The binder covers a patch of short strands and loops on a CCL2-like lectin domain-containing protein from Pleurotus. This surface mixes aromatic and aliphatic side chains with glycines and several acidic residues.

Target sequence: MVGHTSASASAMPNPGTYYIVNRVLSPAGQKLALTFNGERNTVTVTPLSSFHSQWCIRNYYDGATQSVSPASKSRLEIGMGPGTIRVLPPGAYVWTLRNTPSGATIQDGAVTVFWGLSDANIDQEVAFGDEDERGNQRWILIPV

Starting minibinder, 75 residues: MKLTLEELREELKSRFLSAKEGEEITVDNWVLKWEEGIIYWSKINKEGKTPRYSVQKRSNLEAVVKKIVEREKAQ

All structures here are computer models, and every effect on binding is a prediction from evaluating them, with nothing measured.

At the outset, binder I38, S54 and Q56 lie against target M80, while binder R52 pairs its backbone with target A92 and V94. Each step mutates the template, the best design so far, and is compared with it.

## Step 1: Y53V and N60H

With Y53V and N60H, predicted binding is improved, and this design becomes the template. In a binder loop, valine touches target V94 and G109 just as tyrosine did. At position 60, also in a loop, asparagine had no stable contact, whereas histidine packs against target T112 and hydrogen-bonds to it. That may offset the lost salt bridge between binder E36 and target R86, though neither mutation is tested alone.

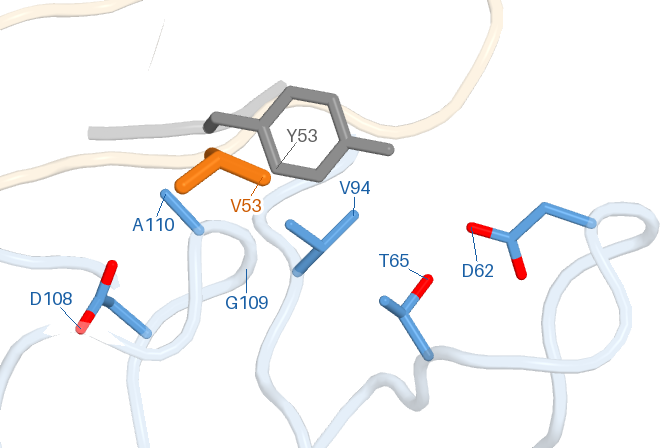
Y53V near target V94 and G109, with the old side chain gray, the new one orange and target residues blue. Throughout, dashed lines are the polar contacts of just the one model drawn; the text follows the consensus of the predictions, so the two can differ.

## Step 2: E36D and Y40F

The pair E36D and Y40F ranks far lower. In the template, E36 rests on target P82, and Y40, in strand 3, hydrogen-bonds to the backbone of target M80. Aspartate shortens the reach and phenylalanine removes the hydroxyl. Either could matter, but the variant has no reliable pose to examine.

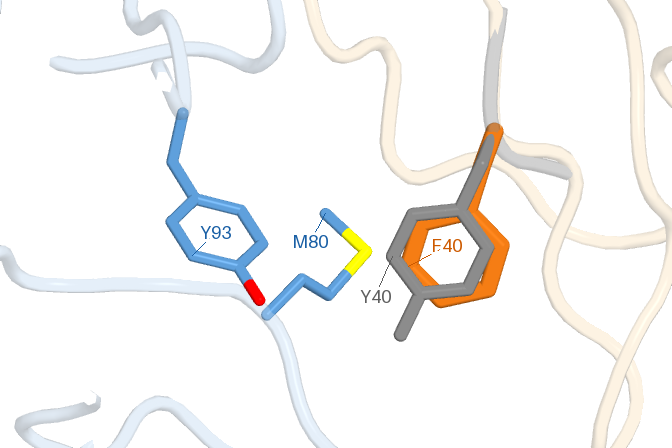
Y40F laid onto the earlier pose, beside target M80 and Y93.

## Step 3: E36Y and H60L

E36Y with H60L is predicted to diminish binding sharply. A bulky ring replaces the glutamate beside target P82, and leucine cannot reproduce histidine's hydrogen bond to target T112. Losing that bond is a plausible cost, although the binder's placement is too uncertain to confirm it.

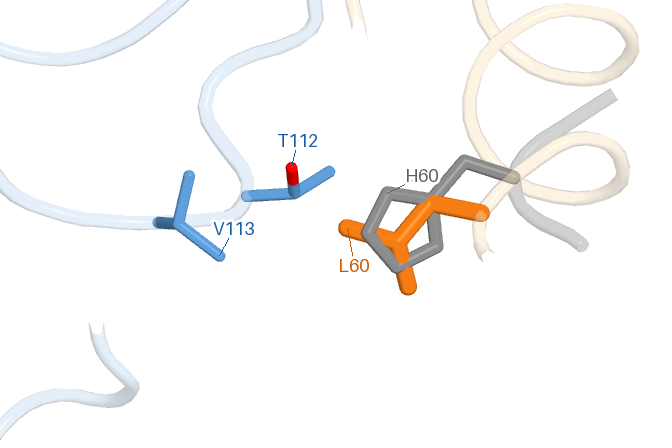
H60L near target T112 and V113.

## Step 4: R52P and Q56E

R52P and Q56E together are computed to be strongly unfavorable, and no convincing pose emerges. Proline lacks an amide hydrogen, so it may disrupt the backbone pairing of R52 with target A92 and V94. In strand 4, Q56 lay against target F128, and glutamate brings a negative charge near the target's acidic D108.

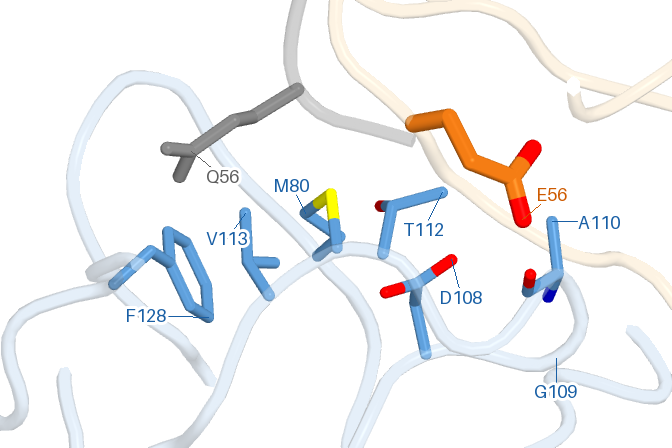
Q56E laid onto the earlier pose, near target D108 and F128.

## Step 5: K57N and H60N

After K57N and H60N, predicted binding is greatly reduced. K57, in strand 4, has no persistent target contact to lose, while the reversion at 60 removes the histidine that engaged target T112. Suspicion falls on the reversion, but without a trustworthy pose the two effects cannot be separated.

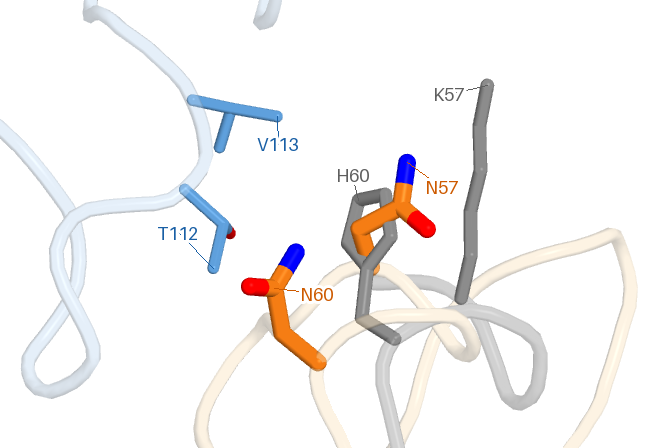
H60N and K57N near target T112 and V113.

## Step 6: P51F and Q56L

The variant with P51F and Q56L ranks lower. The binder's loop proline sat against target Y60, and Q56 against target F128. Hydrophobic replacements might seem to suit these aromatic partners, yet the model finds no dependable arrangement, so contacts cannot explain the drop.

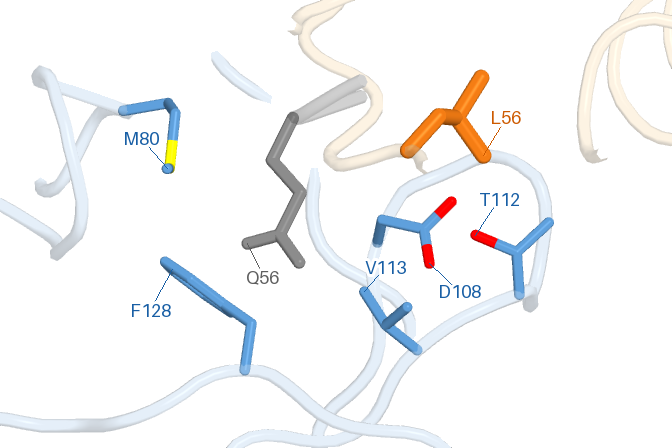
Q56L near target M80, D108 and F128.

## Step 7: I38V and V64A

Combining I38V with V64A is predicted to diminish binding substantially. I38, in strand 3, covers target M80, G81 and P82, while V64, in helix 2, only grazes target A110. Both mutations remove carbon, which could weaken interface packing or the binder's own fold. The resulting pose is uncertain.

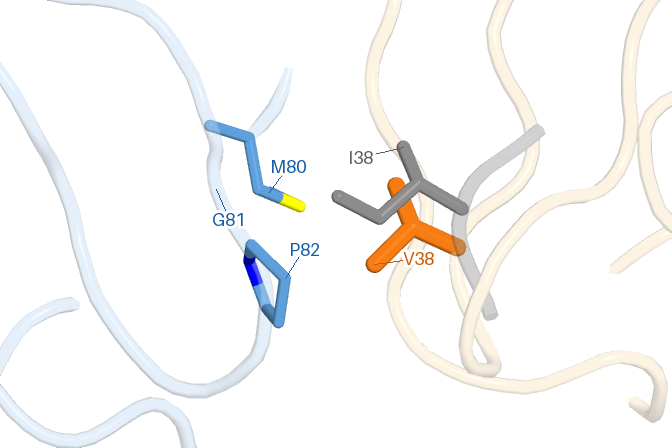
I38V beside target M80, G81 and P82.

## Step 8: I38K and Y40F

I38K with Y40F is computed to be highly unfavorable, again without a credible pose. Lysine puts a charge where isoleucine covered the nonpolar stretch from target M80 to P82, and Y40 loses its hydroxyl. Since Y40F also appears in step 2, the lysine cannot be singled out.

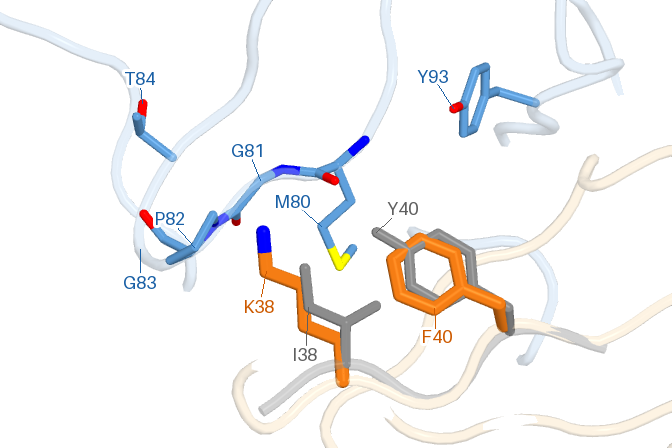
I38K and Y40F laid onto the earlier pose, near target M80, G81, P82 and Y93.

## Step 9: S54H and Q56T

S54H and Q56T are predicted to boost binding greatly, and the design becomes the template. Both lie in strand 4. Serine only brushed target M80 and D108, whereas histidine packs against target V94 and G109. Position 56 leaves target F128, and its threonine hydrogen-bonds to target D108, a natural partner for a hydroxyl.

The pose also shifts. Binder V53 now makes the backbone pairing with target A92 and V94, and R52 lies against target Y60 and V94. The gain may come from this new register as a whole.

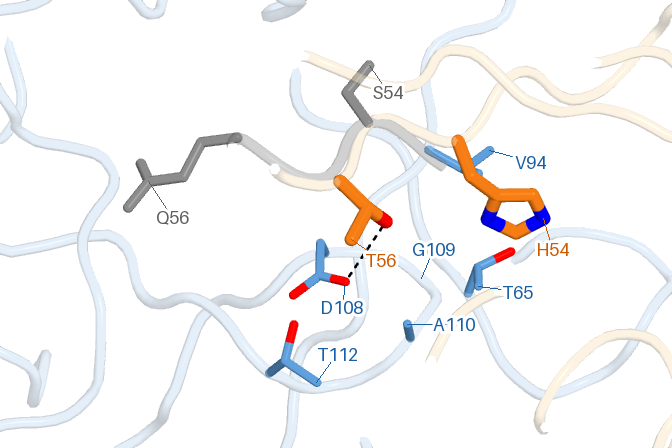
Q56T and S54H near target V94, D108 and G109, with the old binder laid onto the new pose.

## Step 10: P51S and V53L

Predicted binding is much reduced by P51S and V53L. Proline's faint contacts with target Y60 and A92 disappear. Leucine keeps the backbone pairing but packs on target Y93 instead of A92, and binder W41 loses target G109. These modest changes explain little, though giving up a rigid proline and a β-branched valine may loosen the loop.

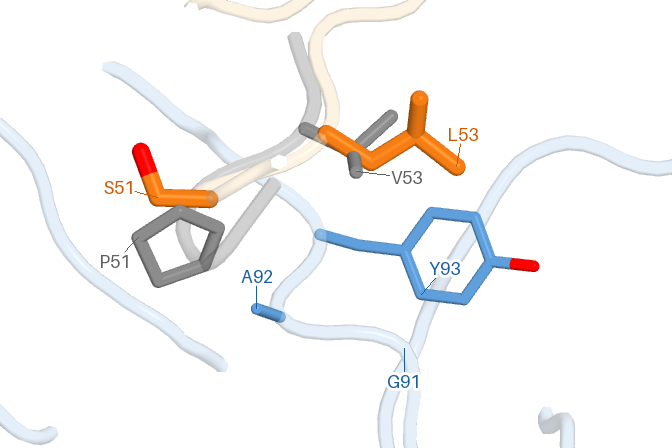
V53L and P51S near target G91, A92 and Y93.

## Step 11: P51L and V53Y

P51L together with V53Y ranks far lower. Leucine reaches target Y61, and tyrosine keeps the backbone pairing while losing the packing on target A92. Binder R52 gains a salt bridge to target E77, but Y40 trades target M80 for Y93. The larger side chains may disturb the fit, and the added contacts evidently do not compensate.

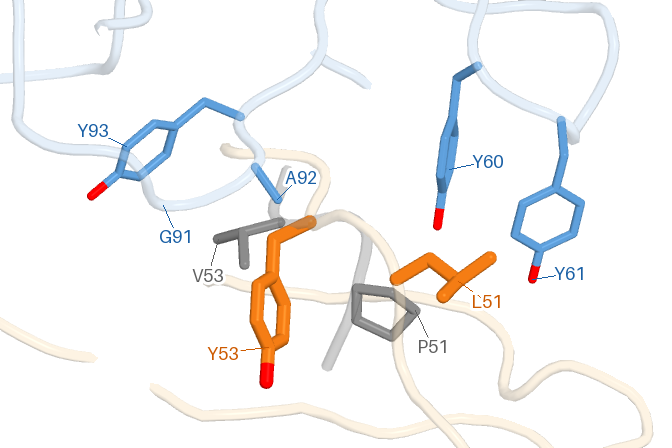
V53Y and P51L near target Y60, Y61, A92 and Y93.

## Step 12: E36N and V53D

The combination of E36N and V53D is computed to be very unfavorable. Position 36 exchanges a hydrogen bond to the backbone of target G83 for contact with P82. Aspartate at 53 touches target V94 but loses the backbone pairing, which partly returns to binder R52. A carboxylate, costly to bury and poorly suited to an extended backbone, may unsettle the register.

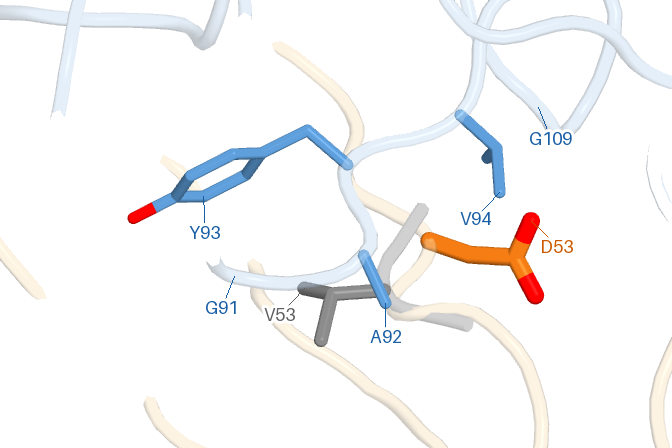
V53D near target A92, Y93 and V94.

## Step 13: W41N and V53M

With W41N and V53M, the design ranks much lower and cannot be placed with confidence. W41, in strand 3, lays its broad ring on target G109 and A110, small residues that allow a close approach. Asparagine offers far less surface, and methionine puts a flexible side chain at the position paired with target A92 and V94. Either could contribute.

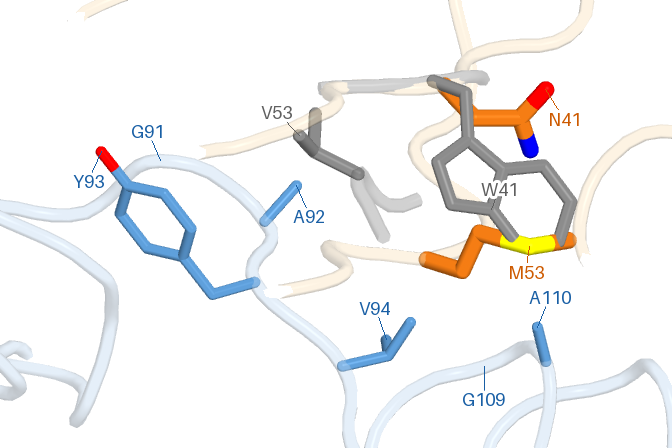
V53M and W41N laid onto the earlier pose, near target A92, V94, G109 and A110.

## Step 14: Y40W and V55I

Y40W and V55I are predicted to diminish binding markedly. Tryptophan adds contact with target Y93 but drops the hydrogen bond to M80. In strand 4, isoleucine keeps valine's contacts with target M80 and W95 and adds G79 and Y93. Meanwhile binder V53 loses target A92 and H54 loses G109, suggesting that the added bulk displaces neighboring contacts.

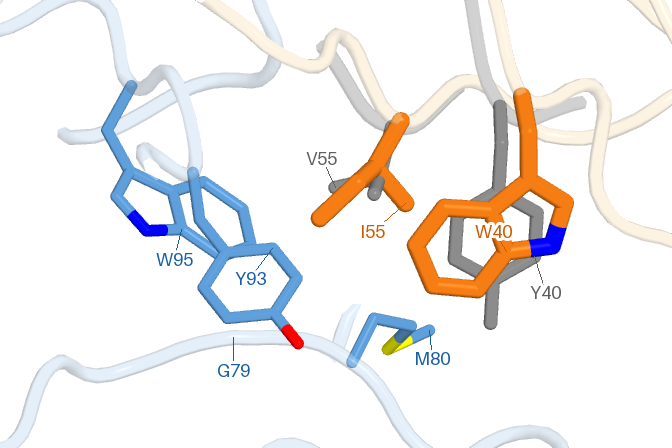
V55I and Y40W near target G79, M80, Y93 and W95.

## Step 15: V55Q and K57P

V55Q with K57P ranks higher and becomes the template. Glutamine gives up target W95, but packs on G79, M80 and Y93 and hydrogen-bonds to the M80 backbone. Proline keeps lysine's contacts with target V113 and F128 and adds M80, its uncharged ring suiting this hydrophobic cluster. Binder Y40 loses its packing and hydrogen bond with target M80, so Q55 may be taking over that role. Credit belongs to the pair.

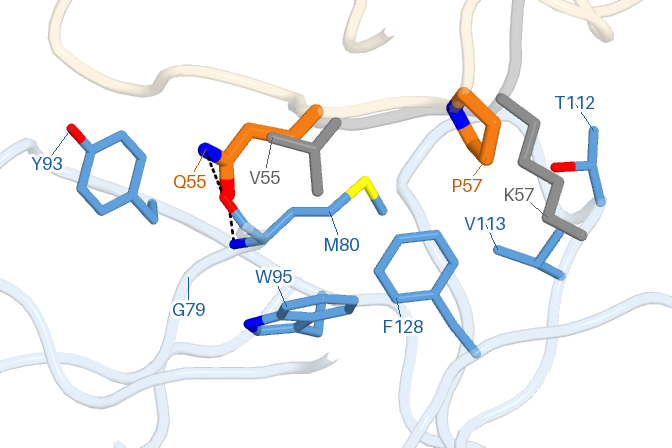
V55Q and K57P near target G79, M80, Y93, V113 and F128.

## Step 16: I38E and V53E

Under I38E and V53E, predicted binding is severely reduced and no reliable pose remains. I38 covered target M80 and G81, while V53 packed on target Y93 and paired with A92 and V94. Both nonpolar side chains become charged, and the cost of stripping water from them is a likely explanation.

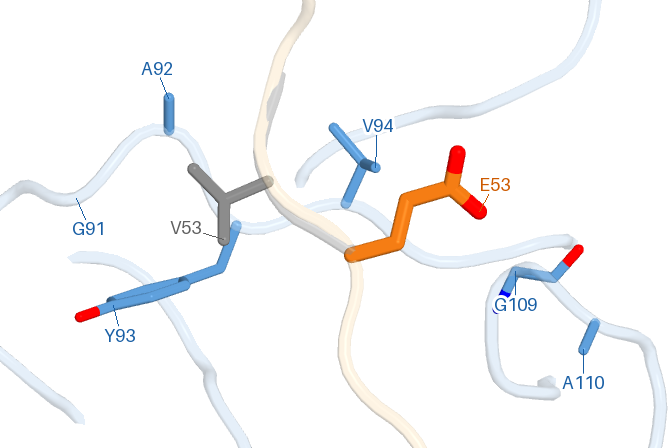
V53E laid onto the earlier pose, near target A92, Y93 and V94.

## Step 17: T56D and K67N

T56D and K67N are computed to be strongly unfavorable. Aspartate stays against target D108, but the threonine's hydrogen bond gives way to a close approach of like charges. In helix 2, lysine packed on target A110, whereas asparagine only skims G109 and A110. Binder H60 also loses its hydrogen bond to target D130. Repulsion is the most obvious suspect, though it is not isolated.

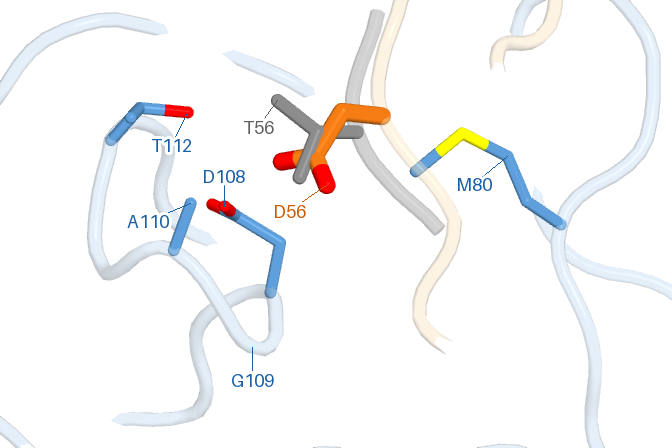
T56D near target D108, G109 and A110.

## What the target favors

The best design comes from step 15 and carries Y53V, S54H, V55Q, Q56T, K57P and N60H. It ranks far higher than the start, and its interface is modelled with confidence.

Final sequence: MKLTLEELREELKSRFLSAKEGEEITVDNWVLKWEEGIIYWSKINKEGKTPRVHQTPRSHLEAVVKKIVEREKAQ

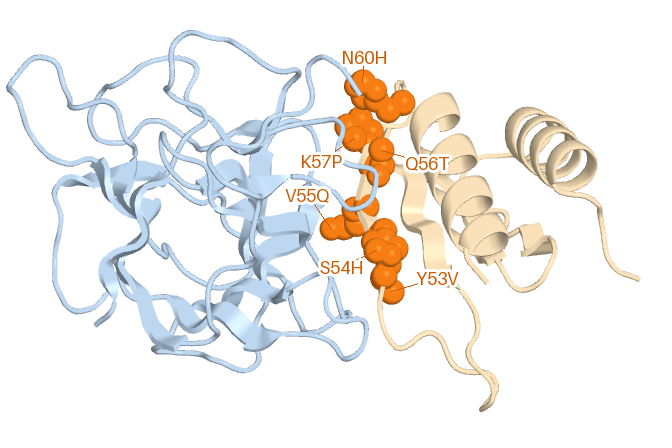
The final complex, with the target pale blue, the binder pale orange and side chains that differ from the start as orange spheres.

Because mutations come in pairs, preferences at single positions are inferences. The predictions favor an interface built on binder residues 52 to 57. R52 forms a salt bridge with target D62, a compact valine at 53 pairs its backbone with target A92 and V94, and histidine at 54 covers V94. Glutamine at 55 reaches the target's M80 backbone, a neutral hydrogen-bond donor at 56 meets target D108, and proline at 57 fits against target M80, V113 and F128.

Around this segment, the predictions favor isoleucine at 38 over target M80 and G81, tryptophan at 41 and lysine at 67 against target A110, and histidine at 60 by target T112 and D130. They disfavor designs with charge at 38, acidic or larger residues at 53, an acid facing target D108, or added bulk at 40 and 55 together.